# Reshaping a nanobody against an antibiotic biosynthesis monooxygenase

The surface this nanobody covers spans helices and neighboring strands of an antibiotic biosynthesis monooxygenase from the PVC group of bacteria, mixing charged side chains with nonpolar patches. All structures and changes in binding described here come from computation, not from experiment.

Target sequence, possibly a single domain: MICMNIILTVQEDHKIEVVRDLLCEAMRKSRNEPGCERFDVYQSQSNPNEFTMIEHWSSQEALDAHRQAEAYTTIYKPQVIPLVERVGHPVMLLD

Starting nanobody: EVQLVESGGGTVQPGGSLRLSCEVSGTDFDSLDLGWDRQAPGKQRELVATISKKGNIIYADSVKGRFAISRDKDKNTVYLEMNNLKPEDTAVYYCDVEGFDRRLGIDYISWGQGTQVTVSS

Here is the predicted structure of the unmutated complex.
């Protein structure tokens, strides 16, 4: 299982709402992709410009395919990423 | 630090051709997912083409059959061959890379500053 924790910080406060809406759309589409075991997006209540994405993929092949799928290629990468500072962390789920 | 330098933009007539280049430095080129995006005036930025580190290629429907993405690992360069150009292809074209920074332990995405392509009669 491949786990990614991603922190997004919206750079301009007036863009927070549009980024939130785009992330919700990308999340709903990504959950339907082969090998997606979890895709959750959280907005910080204390810093509303900050979002956290929690992603679980069944394999590296599933994550690689996600990065070429509709949600990533038409929403996340071209529309969200130019508006945010992004830090992506490969992580291990502790159980 | 990763640097991307796009070149090869310009003005052509409808039906013309251009070749865009993006030289990448400051990282392990062979480990990168590479791509081209574009943004026309008043439009959202959109995918044009991607080539993954494993060689898998995707094109936007609007350019499929007319554009070709490729890479040269010896020159650390990704290319976009654009043929049969149309007025609707007028945009700023950005190359992009996705990679992993071993020093910081983070996954990253970076873009160049863009190169203008104008298709006009």
């Amino acid at each position: 299982m491949i786990c990614m924790n991603i922190i997004l910080t919206v750079q301009e406060d007036h863009k927070i709402e549009v980024v939130r809406d785009l992330l919700c759309e990308a999340m709903r589409k990504s959950r339907n992709e082969p090998g997606c075991e979890r895709f959750d997006v959280y907005q910080s209540q204390s810093n509303p410009n900050e979002f956290t994405m929690i992603e679980h993929w069944s394999s590296q092949e599933a994550l690689d395919a996600h990065r070429q799928a509709e949600a990533y290629t038409t929403i996340y990468k071209p529309q969200v990423i130019p508006l945010v500072e992004r830090v992506g962390h490969p992580v291990m789920l502790l159980d | 630090e990763v640097q991307l330098v796009e070149s090869g933009g310009g003005t052509v007539q409808p039906g013309g051709s251009l070749r865009l280049s993006c030289e990448v430095s400051g990282t392990d080129f062979d480990s990168l997912d590479l791509g081209w995006d574009r943004q026309a005036p008043g439009k959202q930025r959109e995918l044009v083409a991607t080539i993954s580190k494993k060689g898998n290629i995707i094109y936007a429907d609007s350019v499929k059959g007319r554009f070709a993405i490729s890479r040269d690992k010896d020159k650390n360069t990704v290319y976009l061959e654009m043929n049969n150009l149309k007025p609707e292809d007028t945009a700023v074209y950005y190359c992009d890379v996705e990679g992993f920074d071993r020093r910081l332990g983070i996954d990253y995405i970076s873009w160049g500053q863009g190169t203008q392509v104008t298709v006009s009669s």

Numbering runs sequentially along each chain, without an antibody scheme. Every replacement is in the nanobody, and each variant is compared with the parent sequence, the best design up to that point.

## 1. N56F, F100V, D107Q

What follows from N56F in CDR2 with F100V and D107Q in CDR3? The variant ranks far worse and cannot be placed reliably on the target. In the parent, Asn56 makes a backbone hydrogen bond with target Gln68, and Phe100 rests on target Pro90. Asp107 forms salt bridges with target Arg67 and Arg86 and backbone hydrogen bonds with Arg86 and Gly88. Neutral glutamine cannot form those salt bridges, though any of the replacements could contribute.

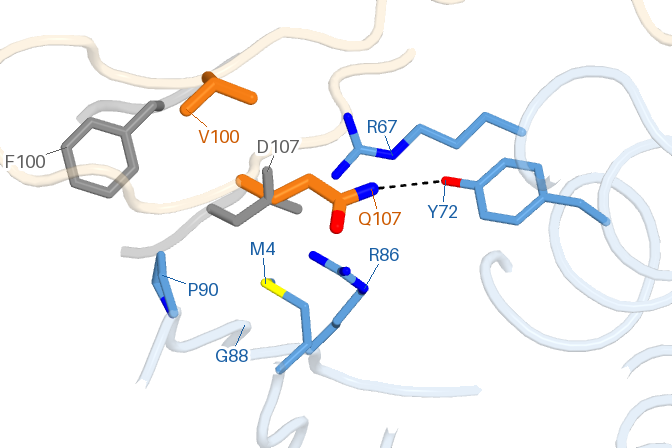
D107Q and F100V near target Arg67, Arg86 and Pro90, with old side chains gray, new ones orange and target residues blue. Here and below, any dashes link polar atoms that lie close in one sampled model; the text goes by what most predictions agree on, which may be fewer bonds.

## 2. I58P, D96N, D107S

How do I58P in CDR2 and D96N and D107S in CDR3 fare? Predicted binding is much worse, with no trustworthy pose. Ile58 lies against target Gln68 in the parent, while Asp96 pairs with target Lys77. Neutralizing both aspartates plausibly strands the target's positive charges, and proline may also distort the backbone.

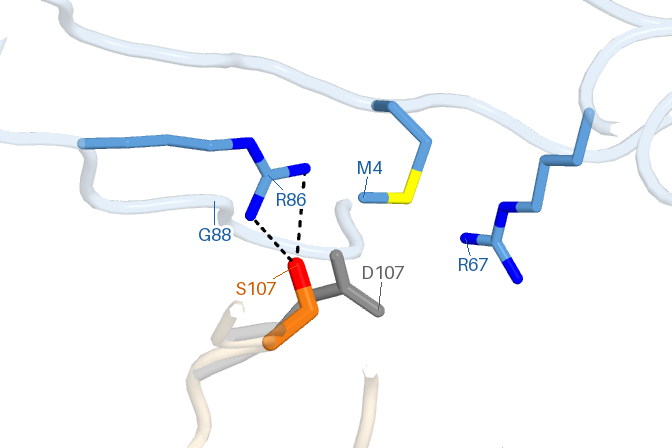
D107S beside target Met4, Arg67, Arg86 and Gly88.

## 3. K54H

What does K54H do in CDR2? The ranking is essentially unchanged, so the parent stays. A hydrogen bond from histidine takes over from lysine's salt bridge to target Asp64, suggesting that a polar partner suffices here.

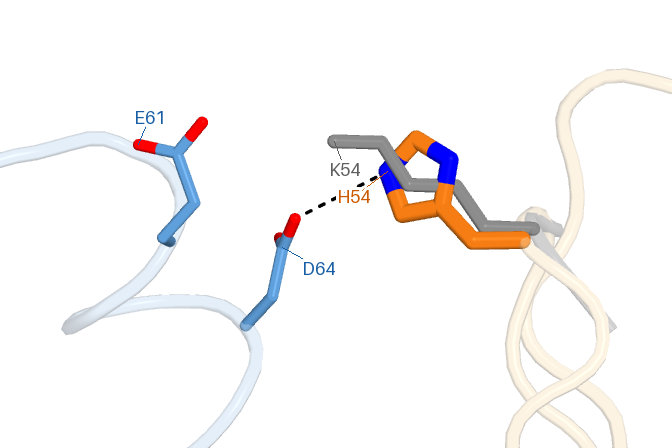
K54H near target Glu61 and Asp64.

## 4. D33N, Y108F

What happens with D33N in CDR1 and Y108F in CDR3? The modelled interface improves, and this becomes the parent sequence. Before and after, residue 33 only grazes target Arg67, and residue 108 target Arg86. A charge and a hydroxyl disappear, but the contacts do not explain the gain.

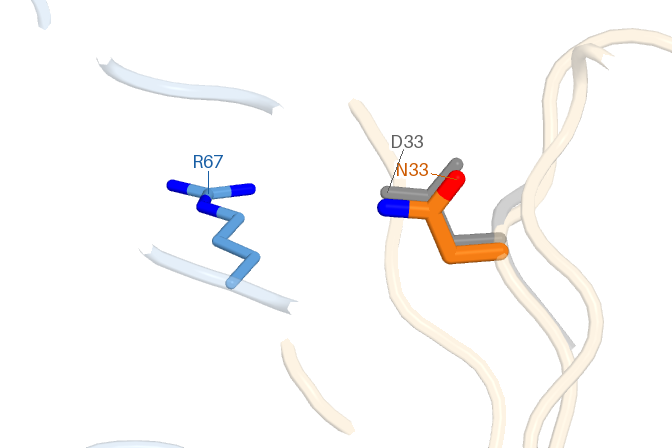
D33N beside target Arg67.

## 5. I57M, D96E, G105S

What comes of I57M in CDR2 with D96E and G105S in CDR3? The variant is a poorer predicted binder and is dropped. Glu96 preserves the salt bridge to target Lys77, and residue 57 stays off the interface. Ser105 brushes target Pro90 but, unlike glycine, misses Gly88, while framework Leu47 loses target Thr73. A longer acid or stiffer loop may shift the fit.

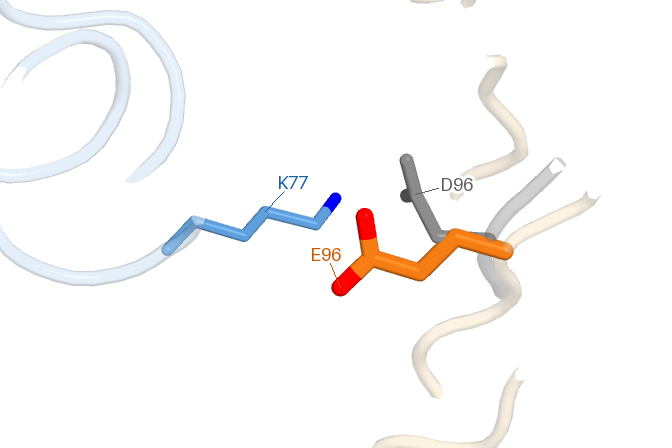
D96E beside target Lys77.

## 6. I57G

And I57G alone? It ranks worse, leaving the parent in place. Neither residue holds a lasting target contact, yet nearby Lys54 loses its salt bridge to target Asp64, even as Glu98 gains packing against target Lys77. Glycine may loosen CDR2.

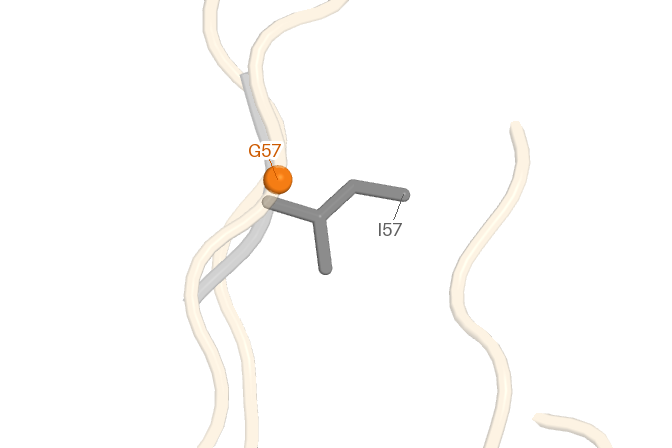
I57G, with no target residue close enough to draw.

## 7. S52Q, I109N

How does the nanobody respond to S52Q in CDR2 and I109N in CDR3? The predicted effect is strongly negative, and no dependable pose emerges. The parent's Ser52 skims target Gln68, and Ile109 nestles against target Ile81 and Arg86. Polar asparagine probably suits that greasy contact poorly, although glutamine could also crowd position 52.

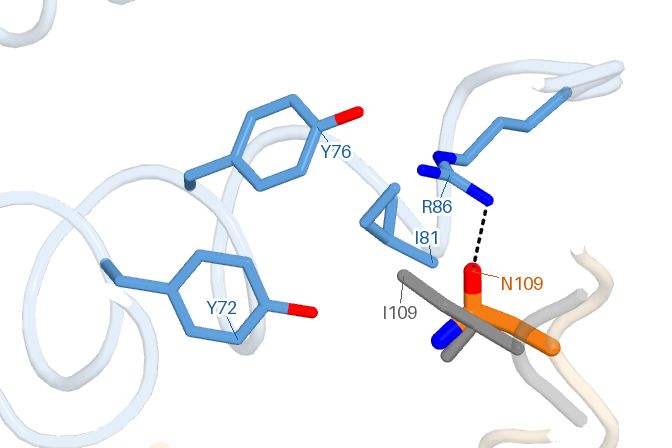
I109N among target Tyr72, Tyr76, Ile81 and Arg86.

## 8. E98D

What does shortening a CDR3 acid with E98D do? The variant is predicted to bind better and becomes the parent. Like glutamate, aspartate hydrogen-bonds to target Tyr72 and pairs with Lys77, but it also forms a salt bridge with Arg67. Ile109 gains contact with target Lys77 too. The shorter side chain apparently sets its charge where both basic residues can share it.

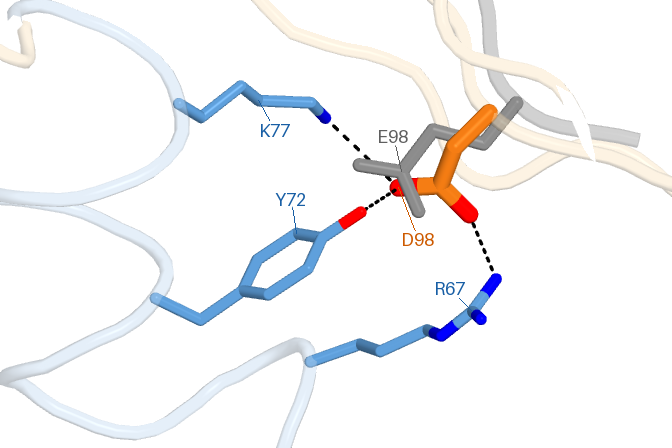
E98D with target Arg67, Tyr72 and Lys77.

## 9. R102L

What is the effect of R102L in CDR3? The predicted effect is positive, and Leu102 is carried forward. Arginine has no persistent partner, whereas leucine lightly meets target Ile2 and Pro90. Phe100 gains target Ile2 and Arg67, Asp107 trades target Met4 for Pro90, and Asp98 loses its hydrogen bond to target Tyr72. A nonpolar residue seems to help settle the loop onto this hydrophobic patch.

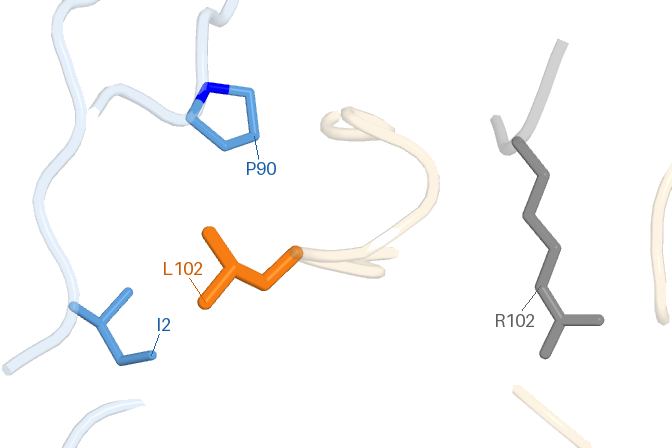
R102L near target Ile2 and Pro90, with the old binder laid onto the new pose.

## 10. D101S, R103E

Where do D101S and R103E in CDR3 lead? The variant ranks about level with the parent and is not kept. Ser101 newly grazes target Pro90, and framework Asp37 gains target Pro78. Residue 103 stays free with either charge, which may explain the indifference.

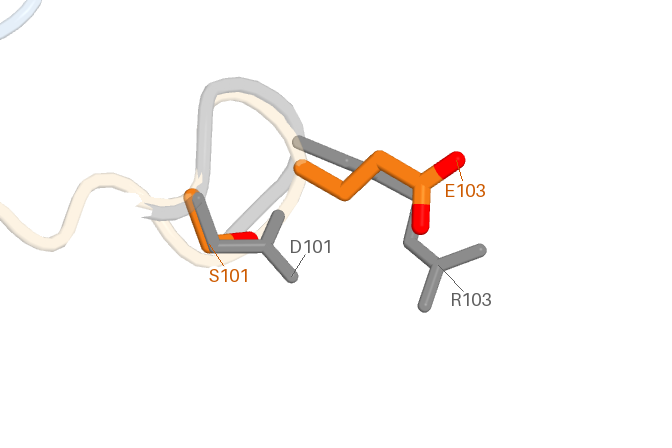
D101S and R103E, with no target residue close enough to draw.

## 11. L34M

What about L34M in CDR1? The predicted effect is negligible, so Leu34 stays. Both side chains are hydrophobic, and neither engages the target steadily.

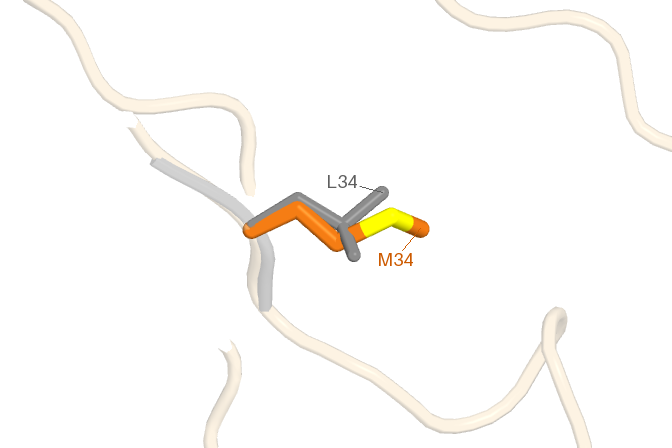
L34M, with no target residue close enough to draw.

## 12. D96P, G99D

What do D96P and G99D do in CDR3? The modelled interface deteriorates sharply, and both are discarded. Pro96 still touches target Lys77 but forfeits the salt bridge, and residue 99 only brushes target Arg67 either way. Despite some new packing elsewhere, Phe100 loses target Pro90, and Asp107 loses target Gly88 and its backbone hydrogen bond to Arg86. Adding proline while removing glycine may reshape the loop.

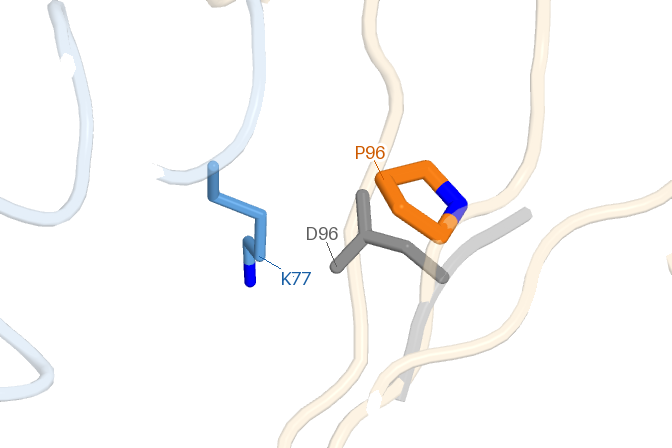
D96P beside target Lys77.

## 13. D30S, S31L

How do D30S and S31L in CDR1 compare with the parent? They rank about the same and are not adopted. Neither position makes sustained target contact before or after, so their chemistry probably matters little to the interface.

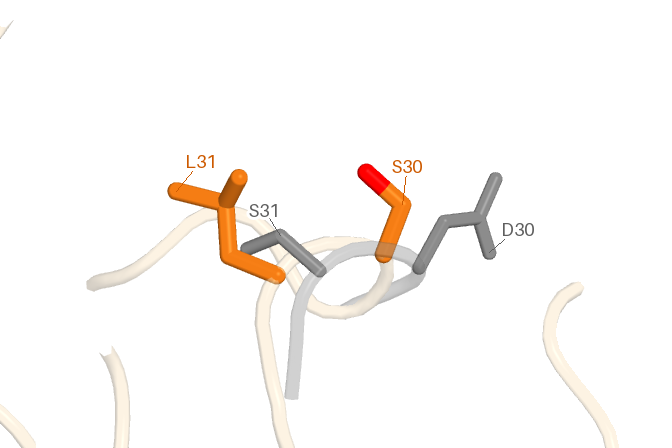
D30S and S31L, with no target residue close enough to draw.

## 14. D98P

What results from D98P in CDR3? This is a far poorer predicted binder, with no reliable pose. The parent's Asp98 lies against target Tyr72 and bridges Arg67 and Lys77. Proline removes the charge and restricts the backbone, and either could account for the loss.

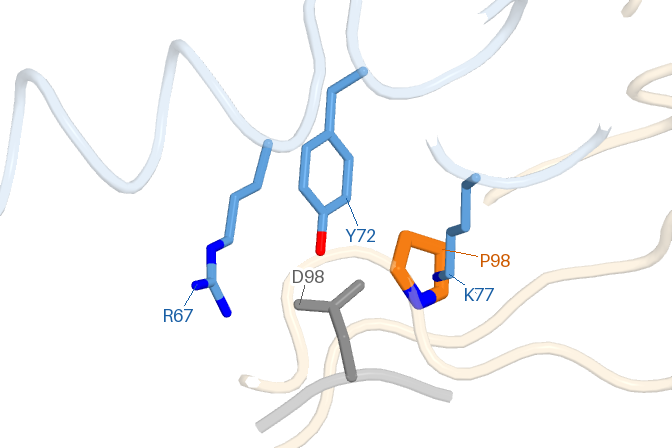
D98P near target Arg67, Tyr72 and Lys77, with the variant laid onto the earlier design's pose.

## 15. S31L, D101S, L102M

What happens when S31L in CDR1 joins D101S and L102M in CDR3? The variant ranks better and becomes the parent. Leu31 stays clear of the target, and Ser101 picks up a light touch on target Pro90. Met102 sits firmly against target Ile2 and Pro90, which leucine only skims. Its flexible, nonpolar chain is a plausible cause, since the other replacements appear in neutral variants, but L102M is never tested alone.

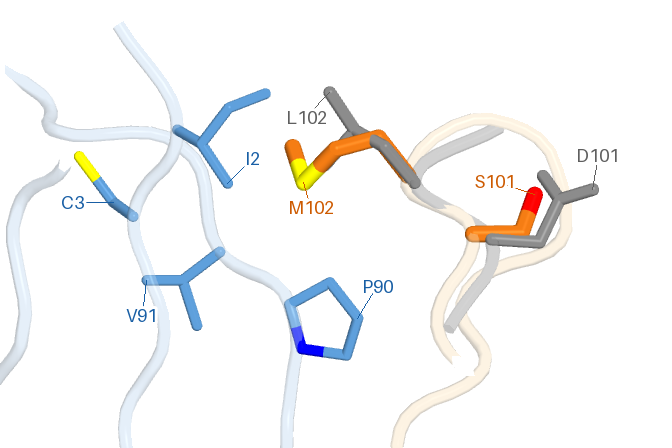
L102M and D101S near target Ile2, Cys3, Pro90 and Val91.

## 16. F100G

What does F100G do in CDR3? The variant is predicted to bind far worse, so Phe100 stays. The ring now lies among target Ile2, Met4, Gln60, Leu63, Arg67 and Pro90, and glycine keeps none of these contacts. Met102 and Asp107 gain target Met4, but Asp107 loses its backbone hydrogen bond to target Arg86 and Ile109 loses target Tyr76. The ring appears both to fill a pocket and to brace the loop.

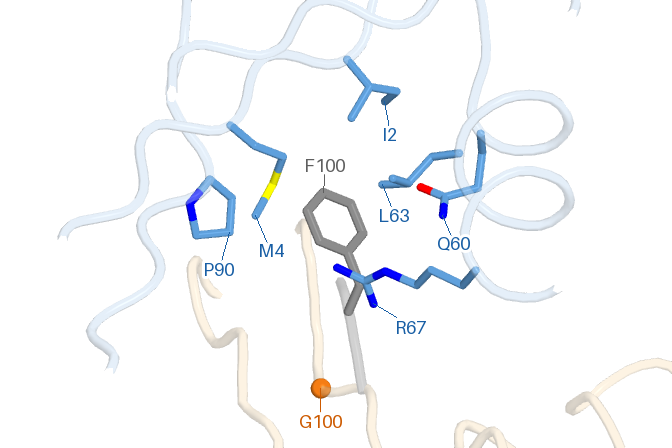
F100G among target Ile2, Met4, Gln60, Leu63, Arg67 and Pro90.

## 17. N33D, S101D, I109F

How does N33D in CDR1 fare with S101D and I109F in CDR3? The predicted effect is heavily negative, and the parent stands. Phe109 keeps isoleucine's contacts with target Tyr76, Lys77, Ile81 and Arg86 and adds Tyr72. Asp33 newly brushes target Lys77, and Asp101 leaves target Pro90. Meanwhile Phe100 loses target Ile2 and Pro90, and Lys53 its salt bridge to target Asp64. The larger ring may displace the loop, but the restored aspartates could also be responsible.

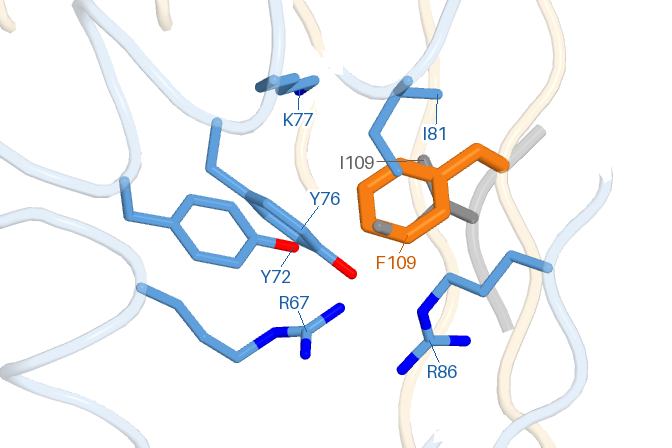
I109F among target Arg67, Tyr72, Tyr76, Lys77, Ile81 and Arg86.

## 18. S52A, D107I, F108N

What follows from S52A in CDR2 with D107I and F108N in CDR3? The variant ranks far worse, yields no credible pose and is dropped. In the parent, Ser52 rests on target Gln68, Phe108 grazes target Arg86, and Asp107 pairs with target Arg67 and Arg86. Losing that acid is a likely cause, as in variants 1 and 2, though it never changes alone.

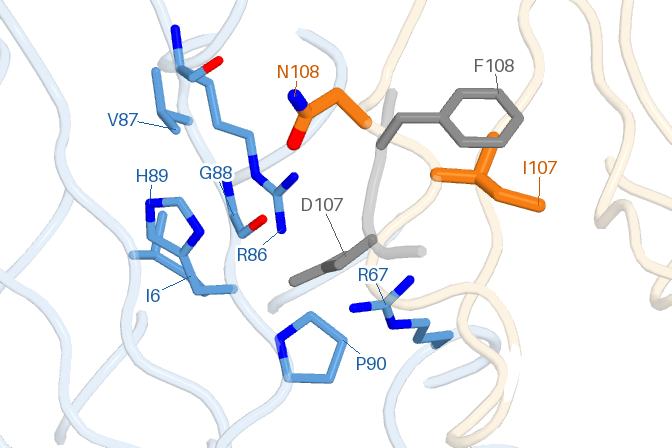
D107I and F108N near target Arg67, Arg86, Gly88 and Pro90, with the variant laid onto the earlier design's pose.

## What this target wants

The best design is variant 15, which carries S31L, D33N, E98D, D101S, R102M and Y108F. It ranks far better than the start, with a confidently modelled interface.

Its sequence: EVQLVESGGGTVQPGGSLRLSCEVSGTDFDLLNLGWDRQAPGKQRELVATISKKGNIIYADSVKGRFAISRDKDKNTVYLEMNNLKPEDTAVYYCDVDGFSMRLGIDFISWGQGTQVTVSS

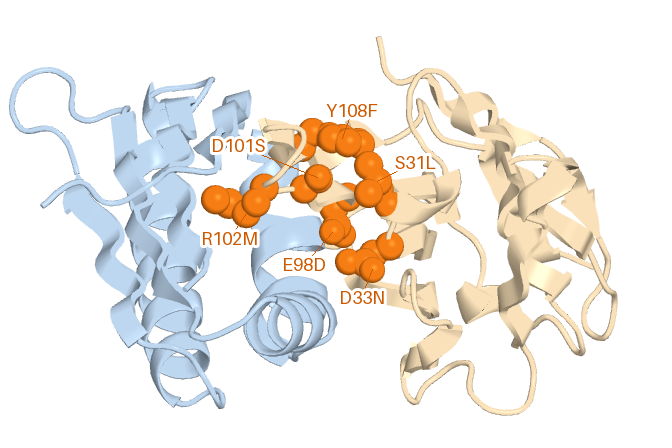
The final complex, with the target pale blue, the binder pale orange and side chains differing from the start as orange spheres.

The predictions favor a CDR3 with acids at 96, 98 and 107 facing target Lys77, Arg67 and Arg86, and prefer aspartate to glutamate at 98. They favor nonpolar side chains alongside: Phe100 and Met102 on the target's Ile2 and Pro90 patch, and Ile109 by target Tyr76 and Ile81.

Around this core, CDR2's Lys53 and Lys54 pair with target Asp64, with histidine tolerated at 54, while Ser52 and Ile58 meet target Gln68. Framework Arg45, Leu47 and Trp111 cover target Thr73, Pro78, Ile81 and Pro82.

The predictions argue against proline at 98 and glycine at 57 or 100. On evidence from combined replacements, they also discourage removing the acid at 96 or 107, or putting asparagine or phenylalanine at 109.